Q: How does a binder grip a mostly helical surface where leucine, isoleucine and valine lie among charged arginines and glutamates? It has to cover the greasy patches without stranding the charges. The target is an antitoxin VbhA domain-containing protein from Frondihabitans, and the design is a 70-residue minibinder.

Target: MSTVTNRWTRNAVIARLAASEAIDHDTVSTLRERAERRIELLRVMSAVEEGRIDPDAATARFDEIRAITALPLSA

Starting binder: MSRREKRELIRRLRRANAQFSRGIPAEVAALVAASGGSEAEARRAVREYRRAARRSFRSQLSELWNWEQQ

Modelled complex:
């Protein structure tokens, strides 16, 4: 069994998309804050790819990133 | 999920990946600079993040593309 077989589920992909779109539409955060969120998003994606996190846990992490990005942040 | 929804998700995924890739150079450079990193460190980080994003995009696209056949 190949560990590089797709470990994504449809729900995990949808959650990743929603998080990405929230970051892309964020007009309030600084460039640094958006960078931190994109890098965190990428770390979760890499964890899925490497089998370090299951897709349900990844979905929850993507939902968290979306939620923080949706809130106005004061520096 | 309908065929229309699948096409929309694939289109959204392609757009999200393109946006992610366009954002990485400036955003990674800003973060590395804020942490005291060099331009060389920023360029290396940009390459690593782009490679990882492309890999994940392929896996995500494959999941959506094969969804009806599972």
């Amino acid at each position: 069994m190949s560990t590089v077989t797709n470990r994504w589920t449809r729900n995990a992909v949808i959650a990743r998309l929603a998080a990405s779109e929230a970051i892309d539409h964020d007009t309030v955060s600084t460039l640094r804050e958006r960078a931190e969120r994109r890098i965190e998003l990428l770390r979760v994606m890499s964890a899925v790819e490497e089998g370090r996190i299951d897709p349900d846990a990844a979905t929850a992490r993507f939902d968290e990133i979306r939620a923080i990005t949706a809130l106005p942040l004061s520096a | 999920m309908s065929r229309r929804e699948k096409r929309e998700l694939i289109r959204r995924l392609r757009r999200a990946n393109a946006q992610f890739s366009r954002g990485i150079p400036a955003e990674v450079a800003a973060l590395v600079a804020a942490s005291g990193g060099s331009e060389a460190e920023a360029r290396r980080a940009v390459r690593e993040y782009r490679r990882a994003a492309r890999r994940s995009f392929r896996s995500q696209l494959s999941e959506l593309w094969n969804w009806e056949q599972q």

A: That calls for matching both shape and polarity. All structures here are computed, so every effect on binding is a prediction rather than a measurement.

Q: Binder L31, in the first helix, only grazes target E36 and I39. Would an L31R variant lose grip?

A: Yes, its predicted grip loosens greatly, and no reliable bound arrangement emerges. A long, charged side chain may fit poorly near target I39. The starting design remains the current lead.

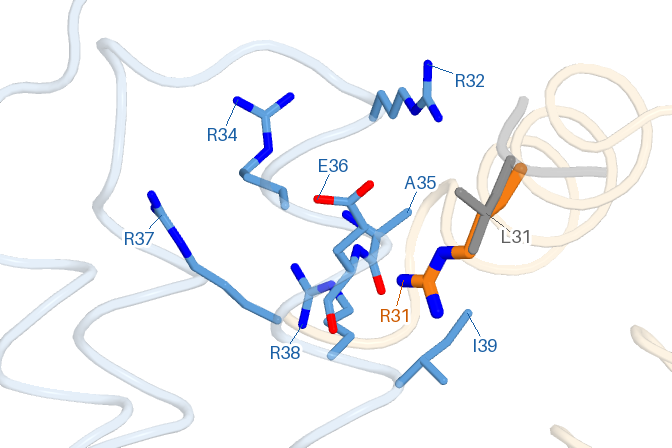
L31R overlaid on the earlier pose near target A35, E36 and I39, with the old side chain gray, the new one orange and target residues blue. In every panel, a dashed line is a polar contact in that particular model; the text counts only contacts that most of the models share.

Q: Binder R12, in the same helix, rests on target L17 and forms a salt bridge with E21. Does R12Y tighten or loosen the modelled complex?

A: It loosens it, leaving the binder's placement uncertain. Tyrosine cannot replace the charge pairing, which probably explains the loss. R12 stays.

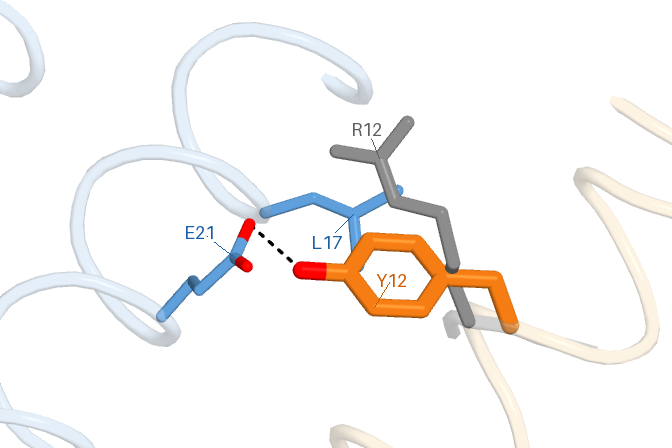
R12Y beside target L17 and E21.

Q: First-helix E27 contacts target A35 and salt-bridges to R38, while second-helix Q60 lies against target W8, V13 and R16. Could E27M with Q60E boost binding?

A: No, predicted binding falls sharply, with no dependable docking. Methionine forfeits a salt bridge, and glutamate may bring charge into a partly nonpolar patch, but their effects cannot be separated. Neither is kept.

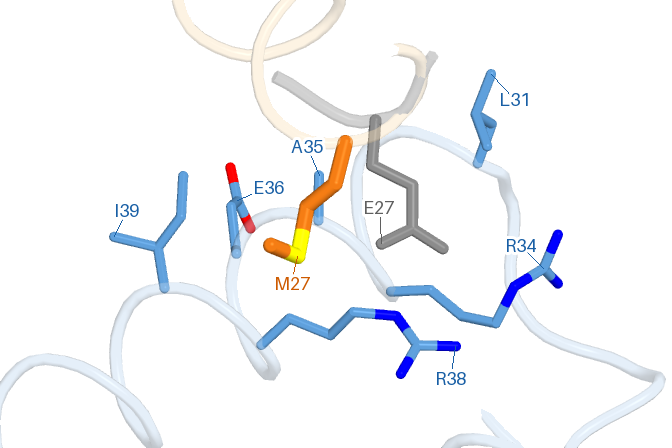
E27M overlaid on the earlier pose near target R34, A35 and R38.

Q: Q60Y alone replaces that glutamine beside target W8, V13 and R16. Is this variant tighter or looser than the current lead?

A: Much looser in the prediction, and its position is unresolved. Perhaps the spot suits a flexible, neutral amide better than a bulky ring. Q60 stays.

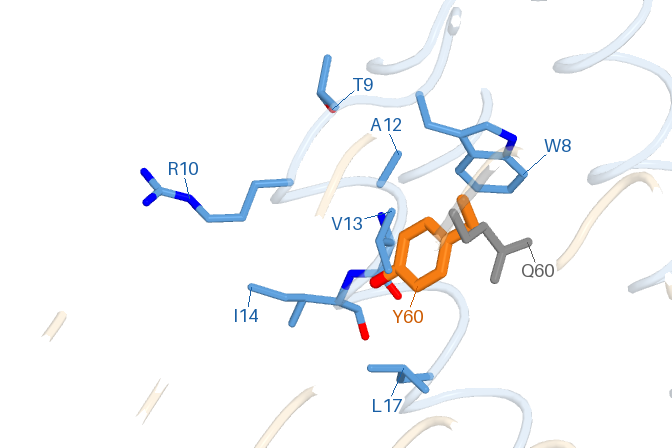
Q60Y overlaid on the earlier pose near target W8, V13 and L17.

Q: Imagine only E27H, changing the glutamate that meets target A35 and R38. How would affinity compare?

A: Expected affinity is lower, again without a trustworthy complex. Mostly neutral histidine, like methionine, lacks the negative charge that target R38 seems to favor. E27 stays.

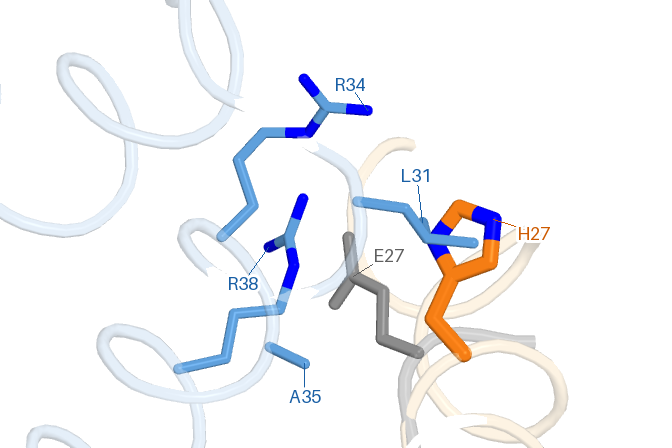
E27H overlaid on the earlier pose near target L31, R34, A35 and R38.

Q: Binder A34, in the first helix, touches target R32, and second-helix R55 just brushes target E49. Would A34Y with R55K lose grip?

A: No, the computed grip tightens, and this becomes the current lead. Y34 lies against target R32, while K55 remains marginal. Binder L31 gains contact with target A35, and binder S56 a hydrogen bond to E49. Tyrosine may offer arginine a broader face, though neither edit is isolated.

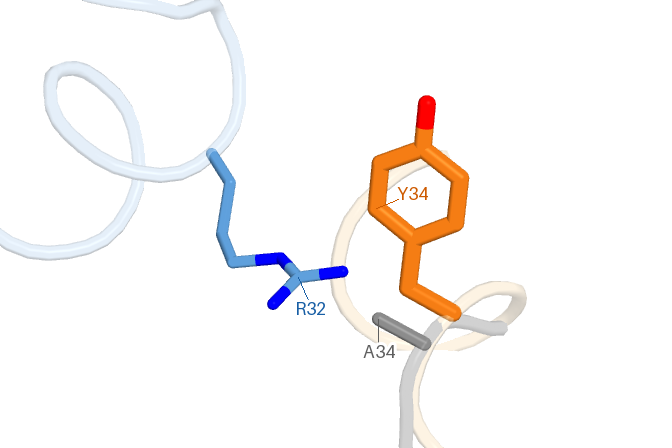
A34Y beside target R32.

Q: Second-helix E63 sits against target W8, T9 and V13. Does E63A tighten or loosen the modelled complex?

A: It tightens it greatly and joins the current lead. A63 touches only target W8. Binder W67 gains target T9, while Q60 loses a hydrogen bond to target R16. Removing a carboxylate may spare the cost of stripping away its water beside nonpolar residues.

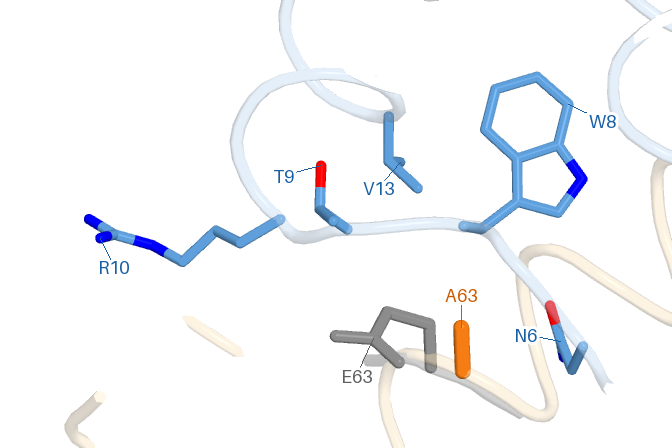
E63A among target N6, W8, T9, R10 and V13.

Q: First-helix A26 hardly reaches target L31. Second-helix S56 contacts target M45 and E49, hydrogen-bonding to the latter. Could A26Q with S56A boost binding?

A: No, predicted binding drops, so both are discarded. Q26 remains peripheral, and A56 keeps both neighbors but loses the hydrogen bond. The missing hydroxyl is a plausible cause, despite contacts gained elsewhere, though A26Q may contribute.

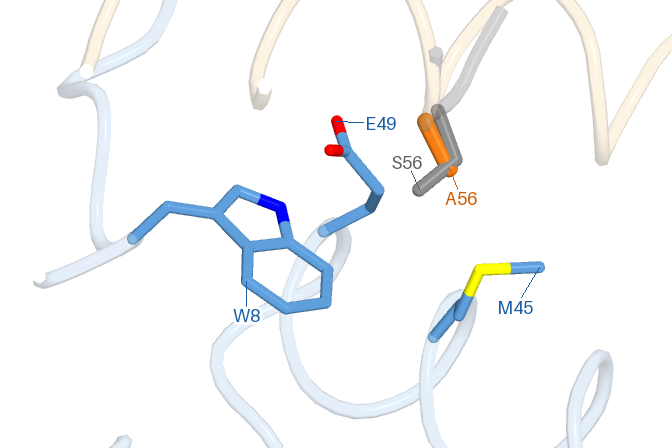
S56A beside target W8, M45 and E49.

Q: First-helix F20 leans on target R38 and L42, and second-helix A53 skims target L42 and M45. Is F20V with A53I tighter or looser than the current lead?

A: Looser, by prediction, and neither is kept. V20 retains both partners and I53 meets target L42, but binder I24 leaves target R38 and binder E27 loses a salt bridge to target R34. Moving bulk between the helices may shift their seating.

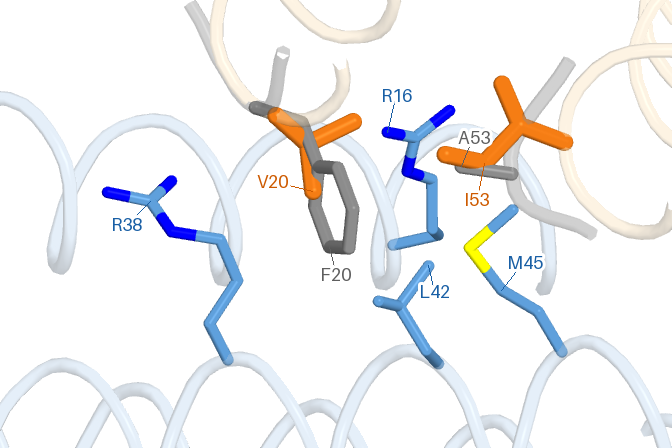
F20V and A53I with target R16, R38, L42 and M45.

Q: Binder L31 now rests on target R32 and A35, and S56 still meets target M45 and E49. Imagine L31I with S56M. How would affinity compare?

A: Computed affinity is far lower, so the current lead stands. I31 contacts target A35 and E36. M56 spreads across target L42, M45, S46 and E49 without the hydrogen bond, and binder A52 leaves L42. Isoleucine's branching, methionine's bulk or the lost bond could each be responsible.

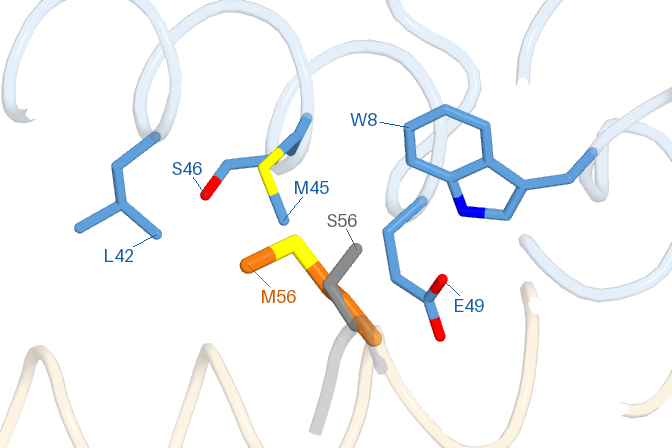
S56M among target W8, L42, M45, S46 and E49.

Q: Second-helix A52 touches target L42. Would A52E lose grip?

A: No, the predicted grip stays about the same. E52 still touches L42, perhaps with its charged tip out in water. The current lead keeps alanine.

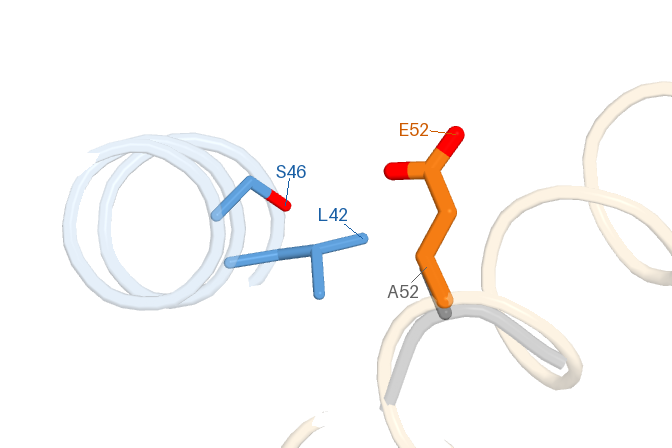
A52E beside target L42 and S46.

Q: Does L31K, replacing the binder leucine against target R32 and A35, tighten or loosen the modelled complex?

A: It loosens it severely and is dropped. K31 meets target I39 instead, while binder E27, A30 and A52 lose contacts. Taken with the arginine and isoleucine variants, this suggests a preference for leucine's nonpolar character and possibly its shape.

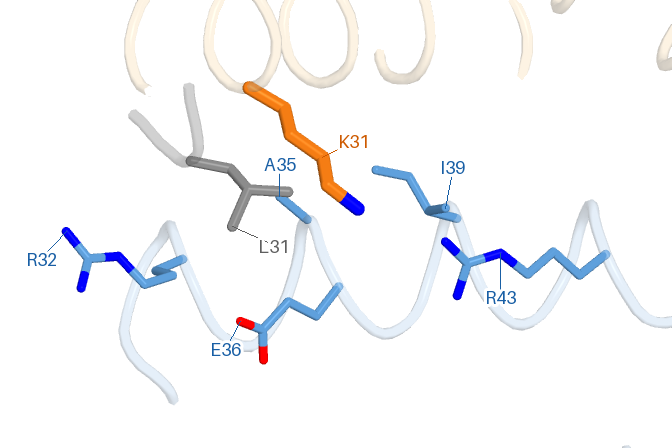
L31K among target R32, A35, E36, I39 and R43.

Q: Second-helix W67 lies on target T9 and R10. Could W67M boost binding?

A: Yes, predicted binding improves, and the edit enters the current lead. M67 keeps both partners. Binder L13 gains target R16, and Q60 regains its hydrogen bond to R16 while leaving target V13. Flexible methionine may settle more easily where the target's loop meets its helix.

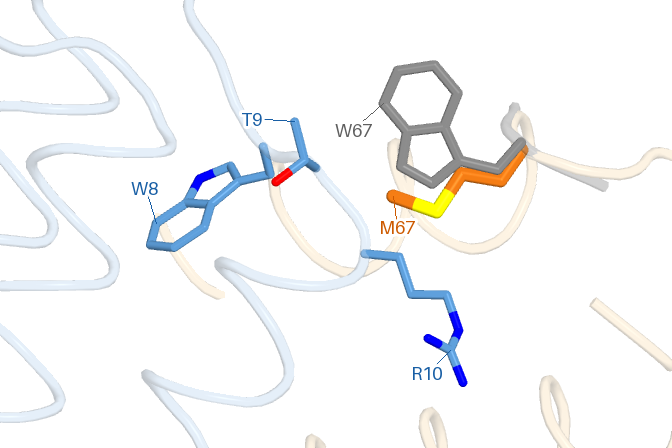
W67M beside target W8, T9 and R10.

Q: Binder A16, in the first helix, lightly brushes target R16, L17 and S20. Is A16V tighter or looser than the current lead?

A: Looser in the model, so alanine stays. V16 presses on target L17, S20 and E21, but binder L13, I24 and L31 lose contacts. The extra bulk may nudge the helix out of place.

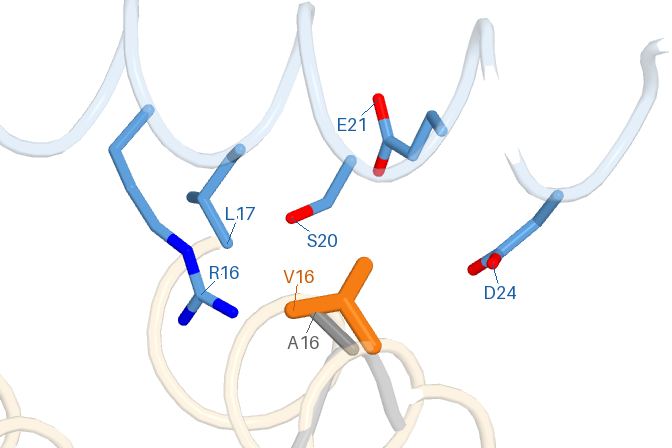
A16V among target R16, L17, S20, E21 and D24.

Q: In that helix, A18 has no lasting target contact, and Q19 touches target D24. Imagine A18R with Q19N. How would affinity compare?

A: Expected affinity is roughly unchanged, and neither is adopted. R18 finds no stable partner, while N19 adds a hydrogen bond to target D24, perhaps merely replacing one with water.

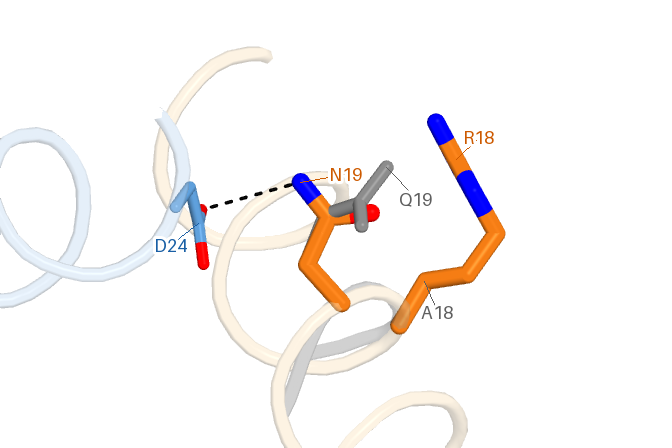
Q19N and A18R with target D24.

Q: First-helix A30 rests on target L31. Would A30G lose grip?

A: Yes, the predicted grip loosens, so alanine stays. Glycine makes no persistent contact. Losing the methyl group probably costs both nonpolar packing and helix stability.

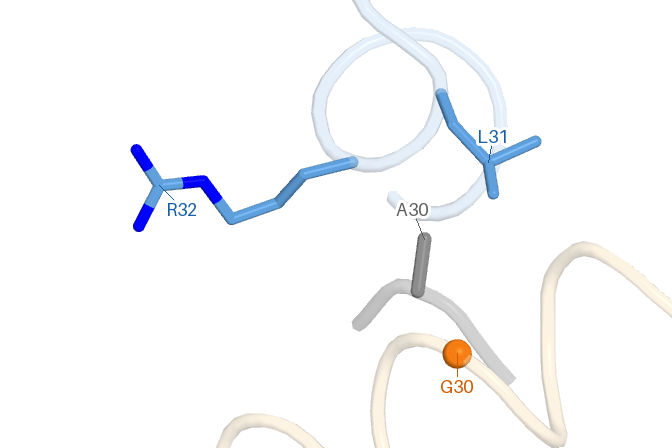
A30G beside target L31 and R32.

Q: Which design comes out best overall?

A: The one carrying A34Y, R55K, E63A and W67M. Its interface is confidently modelled, and it is predicted to bind far better than the start.

Its sequence: MSRREKRELIRRLRRANAQFSRGIPAEVAALVAYSGGSEAEARRAVREYRRAARKSFRSQLSALWNMEQQ

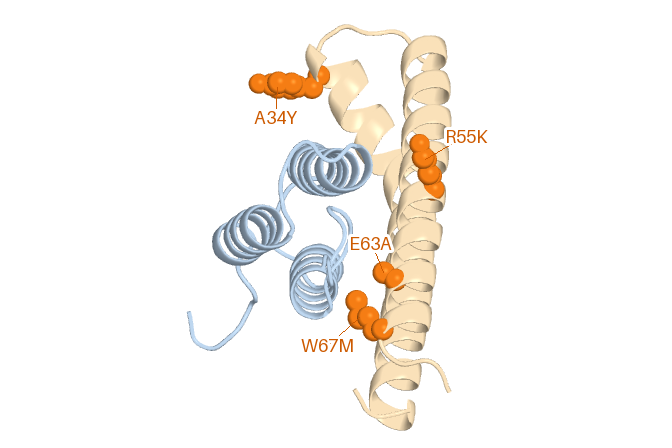
The final complex, with the target pale blue, the binder pale orange and side chains that differ from the start as orange spheres.

Q: What does this target want from a binder?

A: The predictions favor nonpolar packing flanked by matched polar groups. On the binder's first helix, that means positive R12 opposite target E21, negative E27 by target R34 and R38, leucine at 31, and alanines at 16 and 30. Aromatic F20 and Y34 also appear suitable, though that evidence comes from paired edits.

On the second helix, they favor neutral Q60 by target W8 and R16, small uncharged A63, flexible M67, and probably the S56 hydroxyl for target E49. They disfavor breaking the salt bridges, placing charge at binder positions 31 or 63, and adding bulk at 16 or 60. A larger side chain can touch more of the target and still lower predicted affinity.